A tryptophan on a helix marks the site on this YolD-like family protein from Paenibacillus, which also takes in several glutamates, a strand and the adjoining loop. The binder is a nanobody. Every structure here is modeled, and every effect on binding is predicted rather than measured.

Target sequence: MFNRTCEPSAMINSTMNEAAWTQTSHVLEESLRRHLKVTLHLAGAEPEQEIRGFVTVINTYLEEIKFRAEDEWLWIKFSSIASAHT

Starting nanobody: QWQLVESGGGLVQAGGSLRLSCTASGFTVSKRLMGWYRQTAGNEREWVAAIYLSGRTEYADSVKGRFTISRDNAKNTVYLQMNSLKPEDTAVYYCAATLSIDFGKGLPEHYWGQGTPVTVSS

Co-folded model of the target and the binder:
């Protein structure tokens, strides 16, 4: 109900999704651990969106991150993140 | 409903090996910080090993080089391979999922399995 993110079944797809999750989660963890600014590429948005900022919490129960972008705080679902890079 | 089921514990002679398994249901292990802890009577649980969302691993100093944490995402299972076992490794071993990761102060909240006992005889 919080927002209309991708269904869990979208996470069952191919080995590329698993490899993409491995790379993405690595970047999120490094942002949190090392205080690194990172760029997130958000899925399903129009227009396609990139945001830059810092991961401050990884909530594995709710499957979301808390992200500090510019002058705002965002909660972003794992399923909404298409990719991430430093 | 989340569930963690440990197995693979037992009695083994010093110098031997055991492989512990922890199978999860209700959630996906690759989206959590998974870990192994152990507890002896009268003591608090001691962290042993962790595997992060990305697959990065960490170990307590007392087990480095002897224990290996791994996971099989297709089976939704985390393993602890324990080699060169010592009597001091005798404990109940618990699998856990850490619910939230932050660098600020936070009480580590865990979802625990029921434990699997390991006895290492001299």

Numbering is sequential along each chain, not by an antibody scheme. At the start, CDR1 meets the target's W21 and E63, CDR2 lies against the helix around E29, and CDR3 runs along I58, T60 and Y61. Each step is compared with the parent, the best design so far.

L99V, in CDR3, is predicted to diminish binding. The leucine rests against target Y61 while its main chain hydrogen-bonds to those of T60 and Y61. The variant has no reliable pose, but a shorter, beta-branched side chain may reach the ring less well.

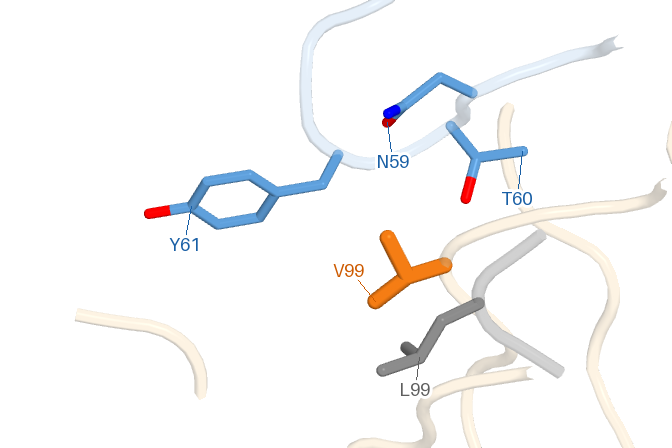
L99V beside target N59, T60 and Y61, with the old side chain gray, the new one orange and target residues blue. In every panel, a dashed line is a polar contact in that particular model; the text counts only contacts that most of the models share.

L99S is predicted to destabilize the complex greatly. Serine could in principle make the same backbone bonds, but it offers target Y61 little nonpolar surface. That explanation is an inference, since the binder's placement is uncertain.

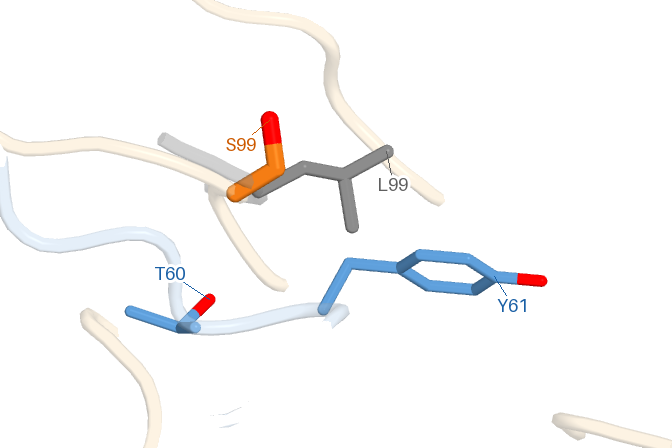
L99S laid onto the parent's pose, with target T60 and Y61.

In CDR1, R32Y is predicted to diminish binding sharply. The arginine lies against target T60 and E63, donating a hydrogen bond to the first's backbone and forming a salt bridge with the second. Tyrosine's contacts are unresolved, but losing the positive charge is a likely cost.

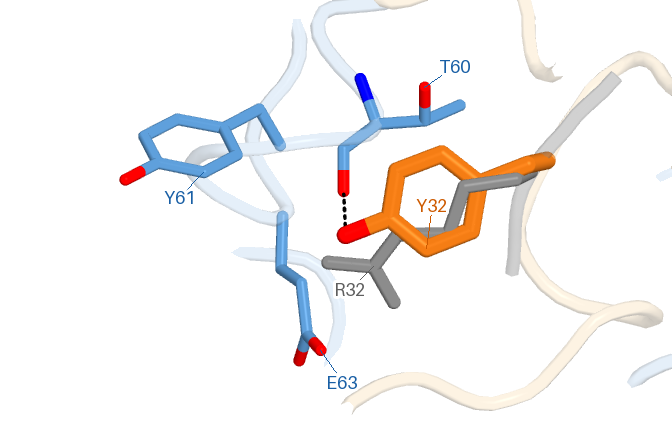
R32Y with target T60, Y61 and E63.

The pair Y52K/T98H is predicted to destabilize the complex severely. In the parent, Y52 of CDR2 leans on target E29, and T98 of CDR3 has a backbone hydrogen bond with target T60. No dependable pose emerges, and the effects of the two mutations cannot be separated.

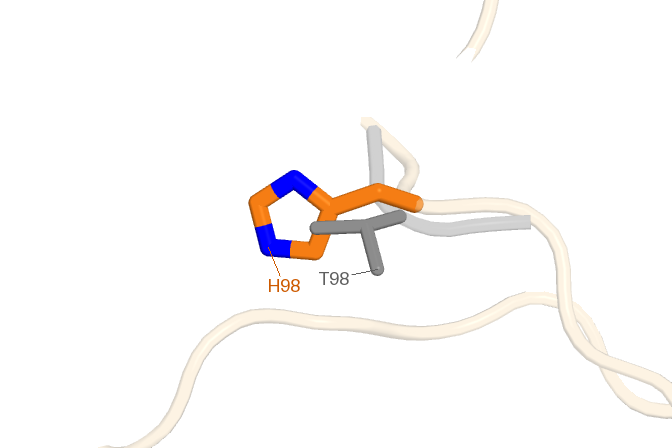
T98H laid onto the parent's pose.

Y52V alone is predicted to diminish binding by a wide margin. The variant cannot be placed with confidence, though valine is probably too small to cover target E29 as the broad aromatic ring does.

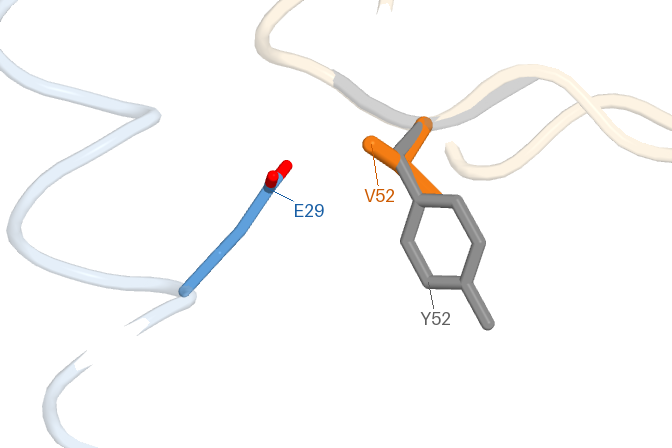
Y52V overlaid on the parent's pose, with target E29.

F103P, in CDR3, is predicted to boost binding greatly, and this variant becomes the parent. Phenylalanine touches target L32, R33 and H35, whereas proline keeps only L32, so the contacts do not explain the gain. Proline restricts the backbone and may hold the loop in a shape that suits the site.

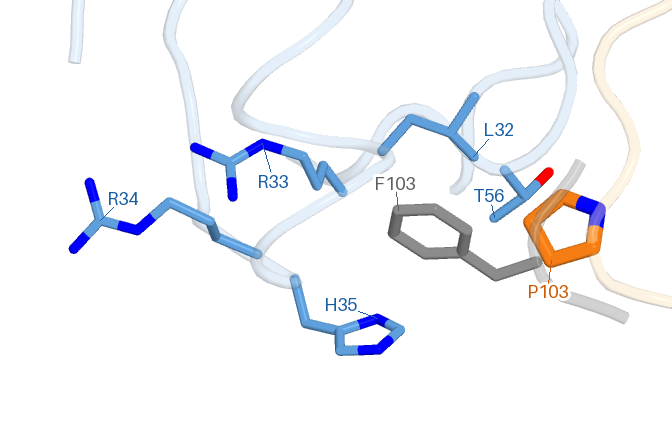
F103P with target L32, R33, R34, H35 and T56.

Together, R32K/L99P are predicted to destabilize the complex strongly. Both original residues hydrogen-bond to target T60, and the variant's pose is unsettled. Lysine keeps the charge that pairs with target E63, while proline removes a backbone NH where the main chains meet, but this step alone cannot assign blame.

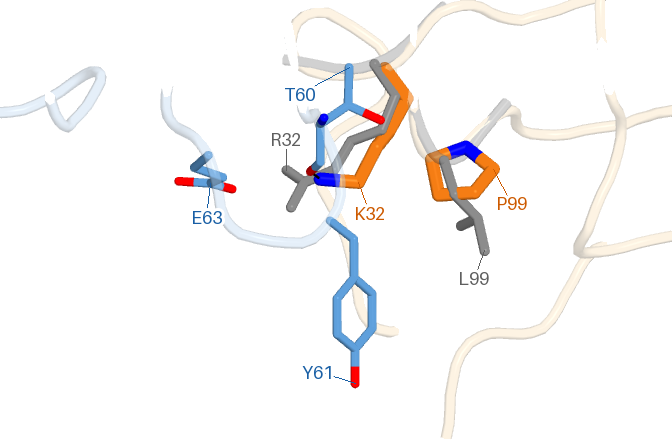
R32K/L99P with target T60, Y61 and E63.

I101Y is predicted to diminish binding steeply. This CDR3 isoleucine nestles against target L32 and I58 and pairs its backbone with that of I58. With no trustworthy model of the variant, one plausible reading is that tyrosine is too bulky for this aliphatic patch.

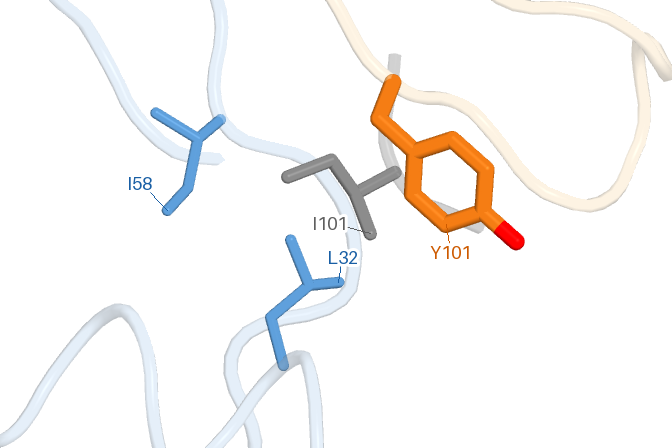
I101Y with target L32 and I58.

L99F is predicted to destabilize the complex greatly. Phenylalanine retains leucine's backbone bonds to target T60 and Y61 and still lies against Y61, so the contacts give no reason for the loss. Taken with valine and serine, it suggests that leucine's particular shape matters beyond its hydrophobicity.

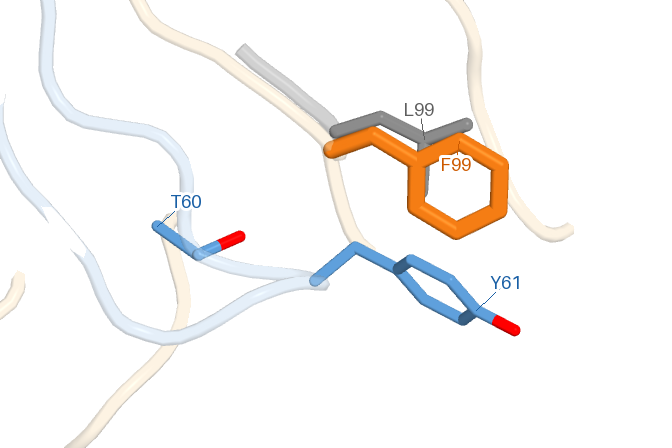
L99F with target T60 and Y61.

On its own, R32K is predicted to stabilize the complex, and it is carried forward. Lysine keeps the contact and hydrogen bond with target T60 and the salt bridge to E63, giving up only arginine's packing against E63. Its smaller charged group may fit more easily here. The result also points to L99P as the likely liability in the earlier pair.

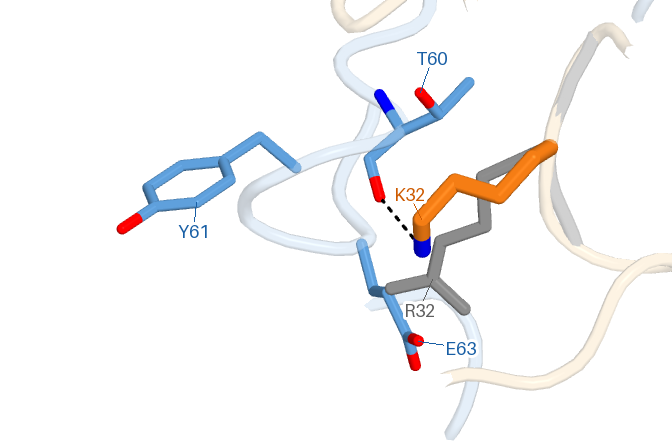
R32K with target T60, Y61 and E63.

In CDR2, S54Q is predicted to diminish binding heavily. The serine sits close against target S25 and H26, with backbone hydrogen bonds to S25 and E29 and a further bond to E29. Glutamine yields no clear pose, and its length may crowd this approach to the helix.

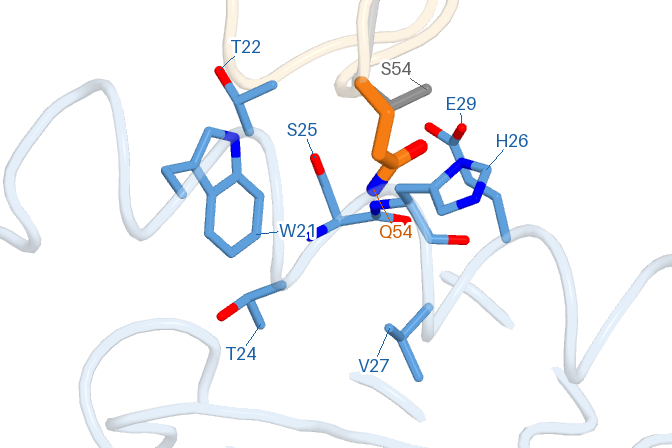
S54Q laid onto the parent's pose, with target residues including S25, H26 and E29.

K31R/K105G is predicted to boost binding, and both mutations join the parent. In CDR1, K31 rests on target W21 and F78. Arginine preserves these contacts, also lies against E63 and forms a salt bridge with E18, while the binder's S30 gains a hydrogen bond to E18. A flat, charged guanidinium group suits such a mix of aromatic and acidic neighbors. Position 105 in CDR3 has no lasting target contact before or after, but glycine could alter the loop, so neither mutation earns sole credit.

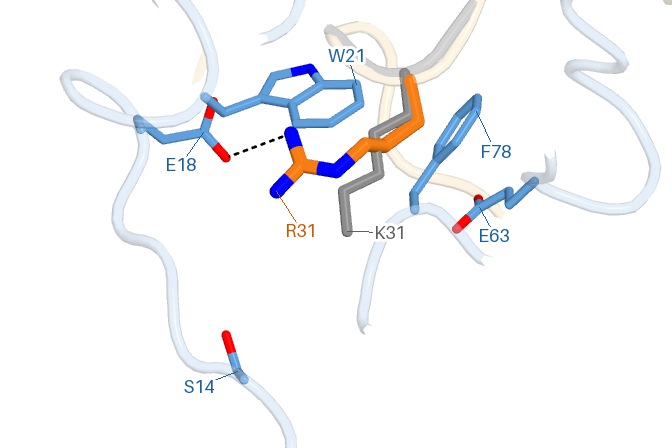
K31R with target S14, E18, W21, E63 and F78.

The CDR2 pair Y52D/S54T is predicted to destabilize the complex severely. Both parent residues touch target E29, and the variant's placement is unreliable. Aspartate could repel that glutamate, and threonine's extra methyl could crowd the helix, but neither effect is isolated.

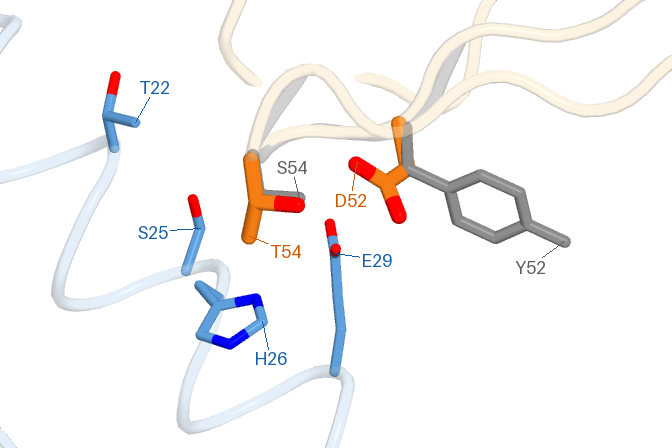
Y52D/S54T overlaid on the parent's pose, with target T22, S25, H26 and E29.

L53Q/L99I is predicted to diminish binding sharply. L53 in CDR2 contacts target W21 and F78, and L99 contacts Y61. Glutamine brings polarity to an aromatic patch, and isoleucine moves a branch next to the bonded backbone. Either could be responsible, and the pose is too uncertain to tell.

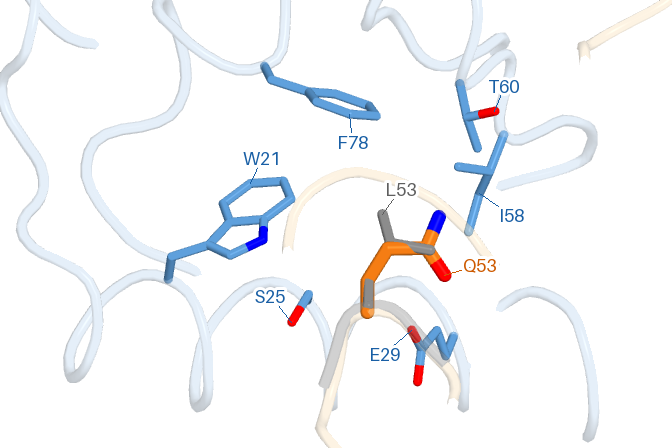
L53Q laid onto the parent's pose, with target residues including W21, E29 and F78.

S54Y is predicted to destabilize the complex strongly. Tyrosine lies along target S25, H26 and E29 and gains a hydrogen bond to E30, but the backbone bond to S25 and serine's side-chain bond to E29 disappear. The binder's L53 picks up S25 and E29, while its R31 loses E63 and F78. The large ring appears to shift the binder, at a cost the new contacts do not repay.

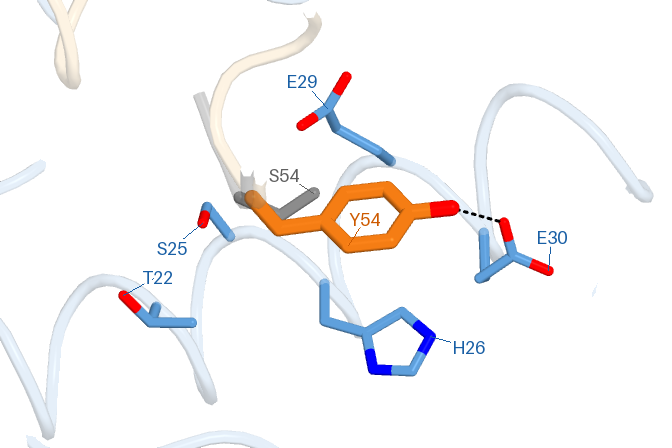
S54Y with target T22, S25, H26, E29 and E30.

L53V is predicted to diminish binding greatly. Leucine reaches target W21 and F78 while holding a backbone hydrogen bond with E29. Valine's contacts cannot be established, but it probably falls short of the two rings.

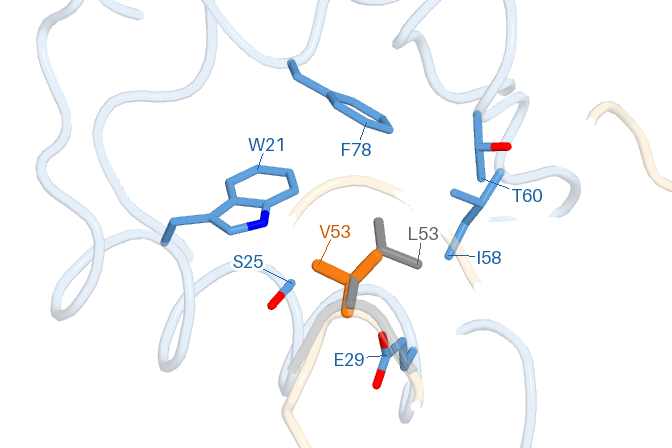
L53V overlaid on the parent's pose, with target residues including W21, E29 and F78.

The best design of the series carries K31R/R32K/F103P/K105G. It is predicted to bind far better than the start, and its interface is modeled with confidence.

Final nanobody: QWQLVESGGGLVQAGGSLRLSCTASGFTVSRKLMGWYRQTAGNEREWVAAIYLSGRTEYADSVKGRFTISRDNAKNTVYLQMNSLKPEDTAVYYCAATLSIDPGGGLPEHYWGQGTPVTVSS

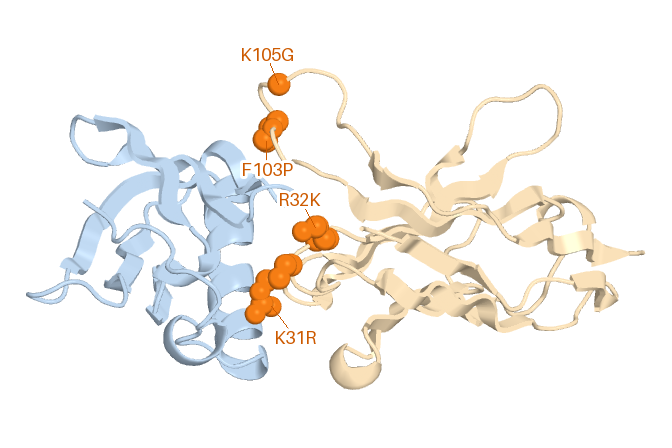
The whole final complex, with the target pale blue, the binder pale orange and side chains that differ from the start as orange spheres.

For this target, the predictions favor a positively charged CDR1: arginine at 31, tested only alongside G105, to span target W21, F78 and E18, and lysine at 32 to pair with E63. In CDR2 they favor tyrosine at 52 over target E29, leucine at 53 against W21 and F78, and a small serine at 54 where the helix comes close. In CDR3 they favor leucine at 99 and isoleucine at 101, which combine nonpolar packing with backbone bonds to target I58, T60 and Y61, and proline at 103 beside L32. They argue against losing the charge at 32, enlarging 54 or 101, shrinking 52 or 53, or replacing L99, even with another hydrophobic residue.